# Designing an antibody Fv against an archaeal DUF5655 domain-containing protein

Target sequence: MGKFGEGVRTSPTDTYLSILKGGKKFAVVQATSNRLDIGIKLKGVPAKGRFEDSGPWKGMVTHRVRISDPKQIDAELFTWLKQAYDKA

Starting Fv, numbered sequentially along each chain: VH: QVQLQQSGPELVKPGASVKISCKASGYYLIFHWISWVKQRPGEGPEWIGRIFSLFDVKSSTGKFKDKATLTADKSSNTAYIHLSSLTSEDSAVYFCARVTGPTGMDYWGQGTTLTVSS VL: DIQMTQSPASLSASVGEAVTITCRLSENVDDFLAWYQQKQGKSPQLLVYRASNLFEGVPSRFSGSGSGTQFSLKINSLQPEDFGTYYCQHRYSLPLTFGGGTKLEIK

The two are predicted to dock like this:
Amino acid sequence: MGKFGEGVRTSPTDTYLSILKGGKKFAVVQATSNRLDIGIKLKGVPAKGRFEDSGPWKGMVTHRVRISDPKQIDAELFTWLKQAYDKA
Amino acid sequence: QVQLQQSGPELVKPGASVKISCKASGYYLIFHWISWVKQRPGEGPEWIGRIFSLFDVKSSTGKFKDKATLTADKSSNTAYIHLSSLTSEDSAVYFCARVTGPTGMDYWGQGTTLTVSS
Amino acid sequence: DIQMTQSPASLSASVGEAVTITCRLSENVDDFLAWYQQKQGKSPQLLVYRASNLFEGVPSRFSGSGSGTQFSLKINSLQPEDFGTYYCQHRYSLPLTFGGGTKLEIK
């Protein structure tokens, strides 16, 4: 969160954590069974590899990244998050 | 294989503080919310609050805002609740529970009995 | 805070009978309601989430139903291991709240 500059806030909910820039959601974070799912709002980018279609979060975000190991919190993930932040 | 192991029972005097631990195994603590729940004898559970340690995001009820502090230690895969200024009203069993977004509180610790006696 | 009222507060039933426990809420929670079973001296265990979905490993004699402000948990063909206390809980908004419980005794 602190890596994206000013105006980033979280909006806590019970089922997922929303990440906002100026009141606009650009990412969500949710624990599922045995993993962490990160939803990313990045319209116009095709799903590929780890950057999957949003599945059950359609309408809230455009893509989903599934993380089952801390090592998967990497530069590629932060690139997608940064792009979503910039477009928000 | 997901397990939450809580620290043992505590007997303390009024005015003291206590720290109850909740060690997770079989998953990474930083990927899940941990909720804490209080249950007094003969009463239903009462939600205290939760922590998401990856981003250090916390929330609690106003009732527990000045009573309970939630923390976590990533290196030990352990969550903690610190209860301060204890009174007899704090005597209860305290549970930690893992929260899975679609499902809810799916795995619970065994509970820690806190007895505050004068 | 969303107020939750369970009924009955307690009941006794024989092995093989069916029972229904209800949970009424002061506000609409859509289907964000869960049921837990707690045996004496143990932690609560999740039975039902999102009103009607059985958690893994829960016997099919348990079923949940309802939406909005009124929900039910039904146990068909009670078994000796089903005695204990049952709680509803909403996950619609903070703070989370639990019902007061229903104590089920097996005759």

All structures and outcomes here were computed, and none was measured in an experiment.

## The heavy-chain loops near target P70 and V29

Trial 1 changed heavy Y to W at position 28, heavy I to Q at position 30 and light Y to E at position 92. Computed binding was about level with that of the template, the best design so far and at this point the starting Fv. Both CDR-H1 positions still rested against P70 in a target helix, while light 92 made no lasting contact in either form. Heavy R50 lost its salt bridge to target D14. The mutations were not kept.

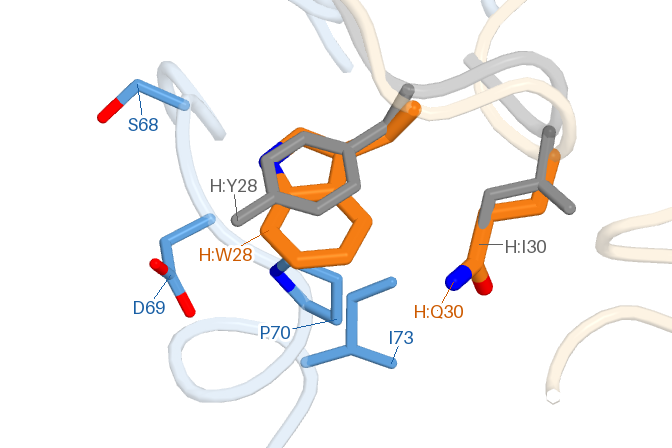
Heavy Y to W at position 28 and I to Q at position 30 near target P70 and I73, with old side chains gray, new ones orange and target residues blue. Each close-up shows one of several predicted models, with close polar atoms joined by dashes; the description keeps to bonds found in a majority of the models.

Trial 2 combined heavy Y to H at position 28, heavy R to H at position 50 and light R to K at position 91. The modelled interaction got weaker, and the variant could not be placed reliably. Both arginines had formed salt bridges with target D14. Histidine is shorter and mostly uncharged, and lysine offers fewer hydrogen-bond donors, so poorer pairing with D14 is a plausible cause.

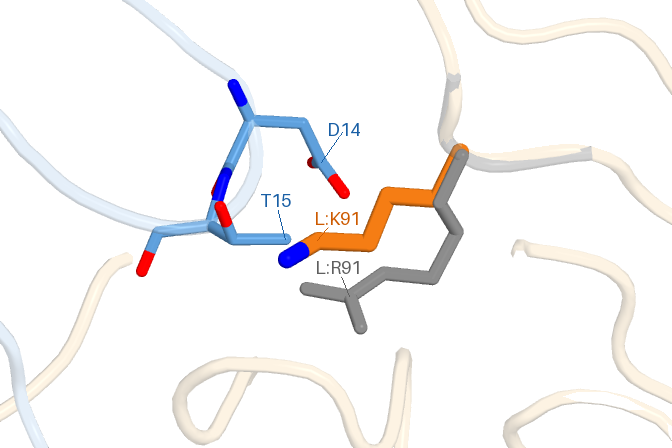
Light R to K at position 91, overlaid on the template's pose beside target D14 and T15.

In trial 3, heavy Y to W at position 28 came with heavy P to M at position 102. Computed binding went down, leaving the pose uncertain. In CDR-H3, P102 had only grazed target Q30, A31 and T32. Since W28 had been tolerated before, suspicion fell on replacing the rigid proline in this setting, though that mutation was not tested alone.

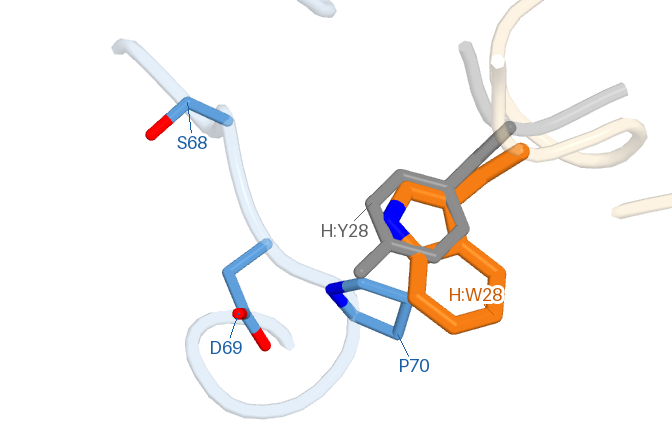
Heavy Y to W at position 28 beside target S68, D69 and P70.

Trial 4 made heavy F to L at position 55 and heavy V to I at position 99, which weakened the modelled interaction and left no dependable pose. F55 in CDR-H2 had lain against target M1, L17 and V29, whereas V99 in CDR-H3 had just brushed target D14 and A31. Leucine may cover that nonpolar patch less fully than a ring, or isoleucine may have crowded its neighbours.

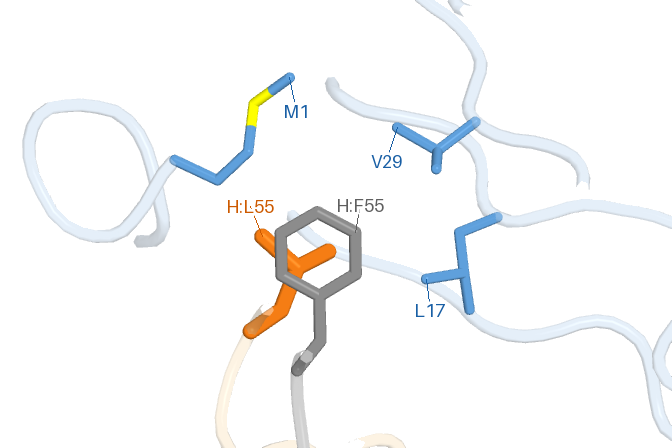
Heavy F to L at position 55 with target M1, L17 and V29.

Trial 5 paired heavy Y to W at position 28 with light L to D at position 94. Computed binding hardly moved, and the template stayed. Tryptophan met target P70 as tyrosine had, suggesting that either flat ring suits the proline. Light 94, in CDR-L3, had no stable target contact before or after.

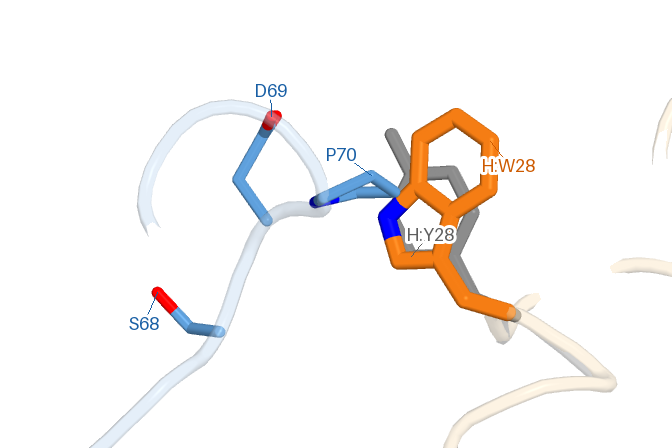
Heavy Y to W at position 28 next to target S68, D69 and P70.

## CDR-H3, CDR-L3 and the neighbouring loops

Trial 6 introduced heavy V to K at position 99 and light L to F at position 94. The modelled interaction was essentially unchanged, so neither was retained. Unlike the valine, K99 lay against target D14, forming a salt bridge and a hydrogen bond to its backbone. Light F94 found no steady partner, and heavy W33 traded target L17 for P12. With two arginines already serving D14, another positive charge may have had little to add.

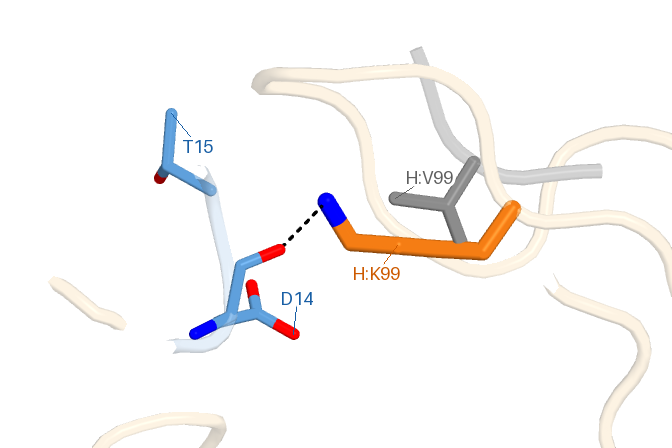
Heavy V to K at position 99 beside target D14 and T15.

Trial 7 changed heavy L to P at position 54, heavy F to Y at position 55 and light L to I at position 96. Down went computed binding, with no trustworthy placement of the Fv. The original residues had contacted target I73, the L17 and V29 patch, and D14, respectively. Proline restricts the backbone and tyrosine brings a hydroxyl to a greasy surface, so either could have disturbed CDR-H2.

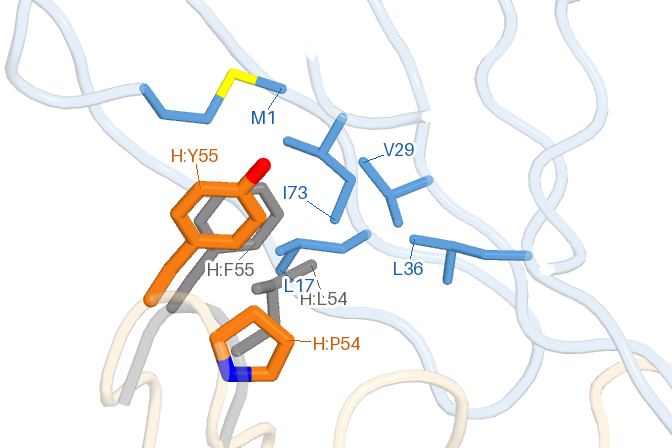
Heavy F to Y at position 55 and L to P at position 54 near target L17, V29, L36 and I73.

For trial 8, the mutations were heavy Y to F at position 28, light F to L at position 32 and light L to E at position 96. The modelled interaction weakened and its geometry was unresolved. Heavy Y28 had met target P70, light F32 had skimmed target T15, and light L96 had pressed against target D14. Placing glutamate beside that aspartate could cause repulsion, the likeliest of the three liabilities.

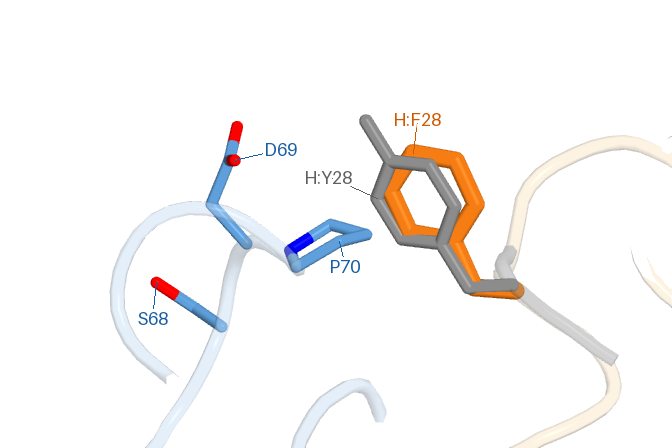
Heavy Y to F at position 28, superimposed on the template's pose near target S68, D69 and P70.

Trial 9 tried heavy I to Y at position 30 with heavy P to L at position 102. Computed binding fell, and no convincing complex emerged. Tyrosine is bulkier than the isoleucine that had touched target P70, and leucine removed a backbone constraint near target Q30 to T32. The earlier contacts did not reveal which mattered.

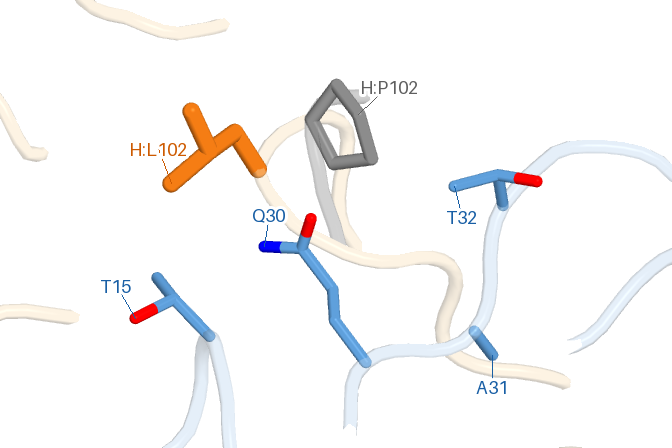
Heavy P to L at position 102 with target T15, Q30, A31 and T32.

Trial 10 altered heavy V to S at position 99 and heavy P to D at position 102. The result was a weaker modelled interaction without a settled pose. Both original residues had touched the target only lightly, but they flanked heavy T100 and G101, which held the target strand at T32 and A31. Polar replacements may have unsettled this part of CDR-H3.

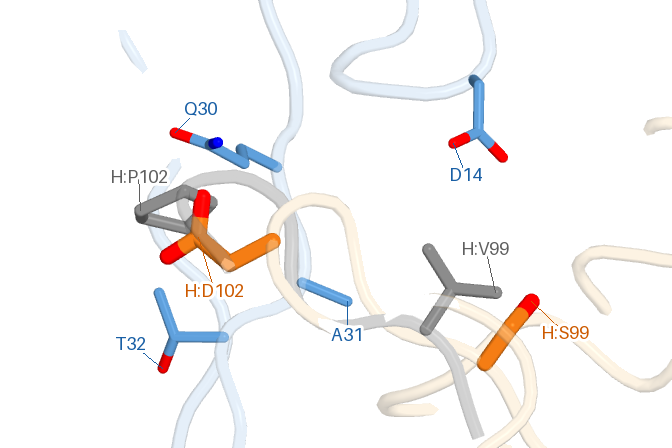
Heavy P to D at position 102 and V to S at position 99 near target D14, Q30, A31 and T32.

Trial 11 brought together light Y to E at position 92 and light L to D at position 94. Computed binding went up, and this variant became the template. Neither position held a steady target contact before or after, but heavy R50 gained packing against target D14 and heavy V57 against target P12. The effect was probably indirect, and each mutation had earlier appeared in a combination that brought no gain.

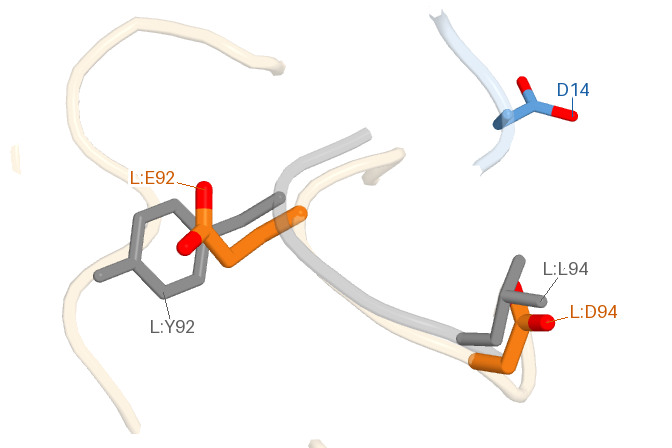
Light L to D at position 94 and Y to E at position 92, shown with target D14.

## CDR-H1 and CDR-H2 against the target's strands and I73

Trial 12 changed heavy I to D at position 30 and heavy L to I at position 54. The modelled interaction got weaker. The faint contact of heavy 30 with target P70 disappeared. Where L54 had sat firmly on target I73, isoleucine only brushed I73 and L36, and heavy F55 lost a contact with target I19. Branching closer to the backbone may have suited this nonpolar surface less well.

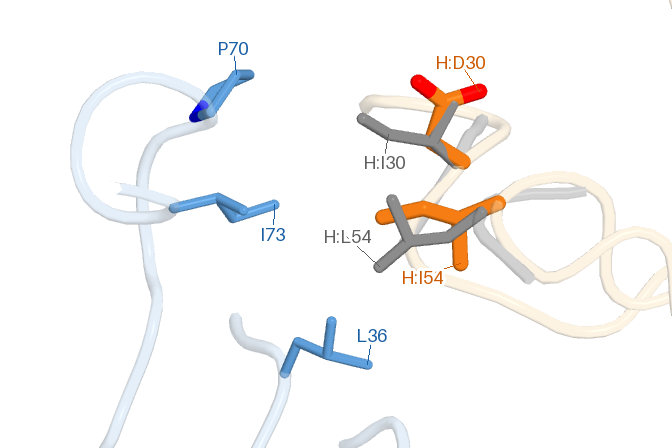
Heavy L to I at position 54 and I to D at position 30 with target L36, P70 and I73.

Trial 13 made three heavy-chain mutations: I to Q at position 30, W to P at position 33 and P to M at position 102. Computed binding rose, and all three were carried forward. In the template, W33 had hydrogen-bonded to the target T13 backbone and contacted Y16, L17 and A31, yet proline merely grazed A31. Heavy Q30 and M102 kept their predecessors' contacts with target P70 and Q30, respectively.

Elsewhere, heavy F31 reached target I73 and light F32 settled on target T15, while heavy F55 lost target I19. Removing the bulky tryptophan may have let the Fv seat differently, although no variant isolated it. M102 had been part of a loss in trial 3, so its effect may depend on its surroundings.

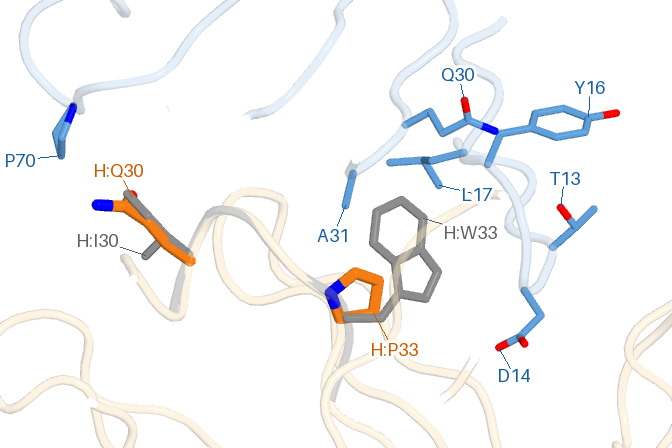
Heavy W to P at position 33 and I to Q at position 30 with target T13, Y16, L17, A31 and P70.

Trial 14 combined heavy F to Q at position 52 with light L to T at position 96. The modelled interaction grew stronger, making this the new template. Heavy F52 had covered target L17, V29 and L36, but glutamine only skimmed V29. Light T96 kept the contact with target D14, where a small polar side chain is a reasonable neighbour.

Heavy R50 gained a hydrogen bond to the target T13 backbone, and heavy V99 closed on D14. Heavy F31 exchanged target I73 for R35, and heavy M102 left target Q30. A better fit around the D14 loop may have outweighed the lost aromatic packing.

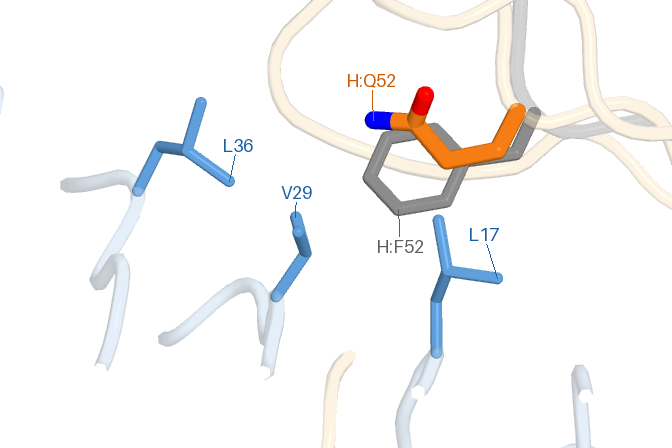
Heavy F to Q at position 52 facing target L17, V29 and L36.

## The D14 loop and the backbone hydrogen bonds

Trial 15 changed heavy R to M at position 50, heavy V to S at position 99 and light E to A at position 92. Computed binding dropped sharply, with no reliable pose. Methionine could supply neither the salt bridge from R50 to target D14 nor its hydrogen bond to the T13 backbone, a likely cause. The trial also replaced the valine resting on D14 and the glutamate grazing T13.

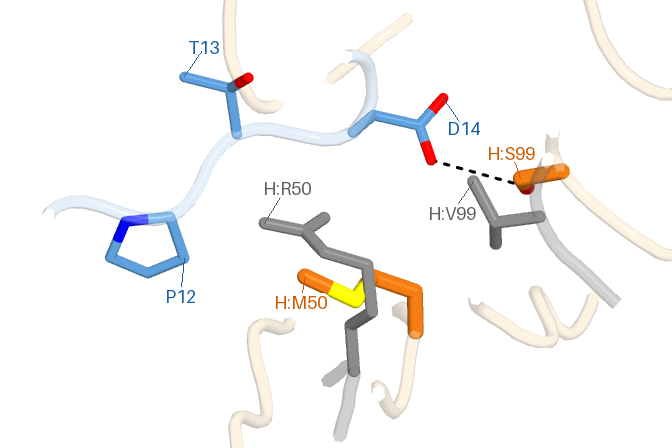
Heavy R to M at position 50 and V to S at position 99 near target P12, T13 and D14.

Trial 16 introduced heavy Q to R at position 30, heavy H to D at position 32 and heavy F to L at position 55. The modelled interaction became much weaker, and the Fv's position was uncertain. Heavy Q30 had rested on target I73 and heavy F55 on target V29, while heavy H32 had contacted target A31 and hydrogen-bonded to the T32 backbone. New charges beside nonpolar residues may have been costly, and aspartate could not replace histidine as a hydrogen-bond donor.

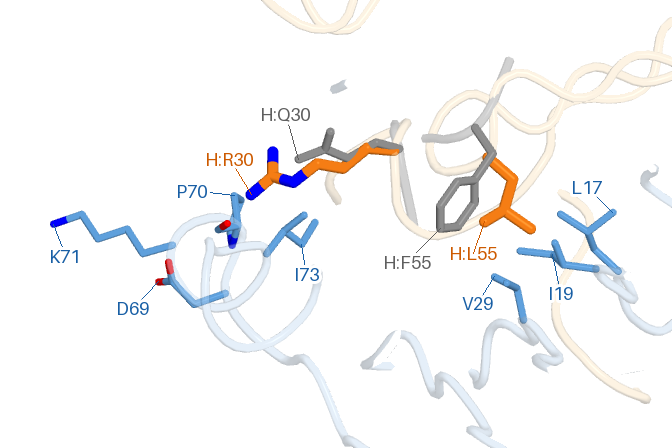
Heavy F to L at position 55 and Q to R at position 30, laid over the template's pose near target L17, V29, P70 and I73.

In trial 17, light D to L at position 94 accompanied light T to Y at position 96. Computed binding fell steeply. Light L94 packed against target P12, which aspartate had only brushed, and light Y96 still met target D14. Heavy Q52 and V57 gained target L17 and V8, respectively. However, heavy R50 lost its bond to the target T13 backbone, heavy V57 lost target P12, and heavy F31 lost target P70. The larger CDR-L3 side chains may have shifted the whole Fv.

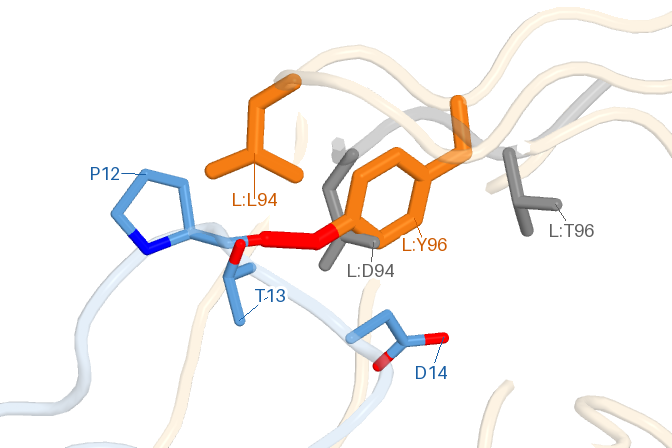
Light T to Y at position 96 and D to L at position 94 beside target P12, T13 and D14.

Trial 18 made heavy F to L at position 55, heavy R to P at position 98 and heavy G to L at position 101. A far weaker modelled interaction resulted, without a credible pose. R98 had hydrogen-bonded to the target S33 backbone, and G101 had paired backbone to backbone with target A31. Proline cannot donate that first bond, and leucine may obstruct the second. The ring on target V29 was removed too, so the cause could not be singled out.

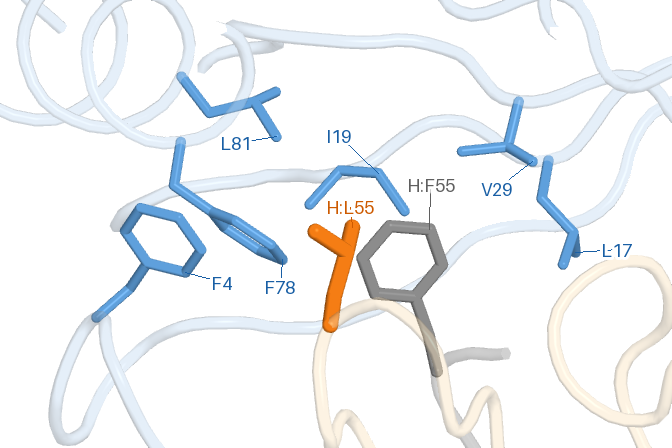
Heavy F to L at position 55 with target L17, I19, V29 and F78.

## The whole interface

The best design came from trial 14, with a confidently modelled interface and computed binding far above the start. It carried heavy Q30, P33, Q52 and M102, and light E92, D94 and T96.

Final Fv: VH: QVQLQQSGPELVKPGASVKISCKASGYYLQFHPISWVKQRPGEGPEWIGRIQSLFDVKSSTGKFKDKATLTADKSSNTAYIHLSSLTSEDSAVYFCARVTGMTGMDYWGQGTTLTVSS VL: DIQMTQSPASLSASVGEAVTITCRLSENVDDFLAWYQQKQGKSPQLLVYRASNLFEGVPSRFSGSGSGTQFSLKINSLQPEDFGTYYCQHRESDPTTFGGGTKLEIK

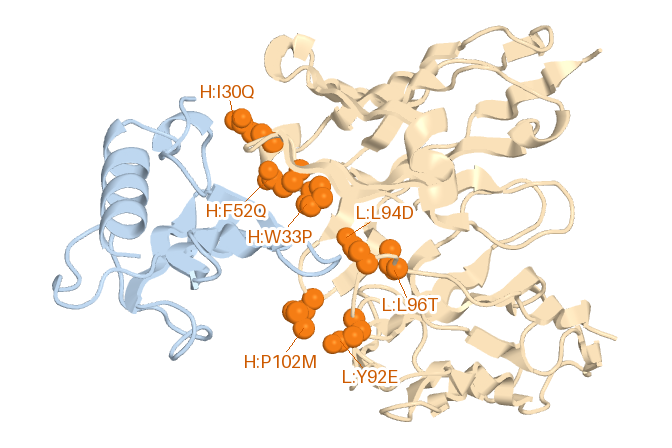
The final complex, with the target pale blue, the binder pale orange and side chains that differ from the start as orange spheres.

Around target D14, the predictions favor arginines at heavy 50 and light 91, supported by a hydrogen bond from light Q89 and compact residues at heavy 99 and light 96. Light F32 and heavy M102 cover target T15. Along target A31 to S33, they favor keeping heavy H32, R98 and G101 for backbone hydrogen bonds, with heavy T100 against T32.

The nonpolar surfaces are best served in these models by rings at heavy 28 and 31 near target P70, leucine at heavy 54 on I73, phenylalanine at heavy 55 on V29, and valine at heavy 57 on P12 and L17. Large aromatics at heavy 33 and 52 were dispensable, and the acidic pair at light 92 and 94 was favored despite little direct contact.

The predictions argue against replacing the D14 arginines, putting an acid or a large ring at light 96, changing heavy F55, or disrupting the backbone pairing of CDR-H3. Because every trial combined mutations, these preferences remain inferences about individual positions.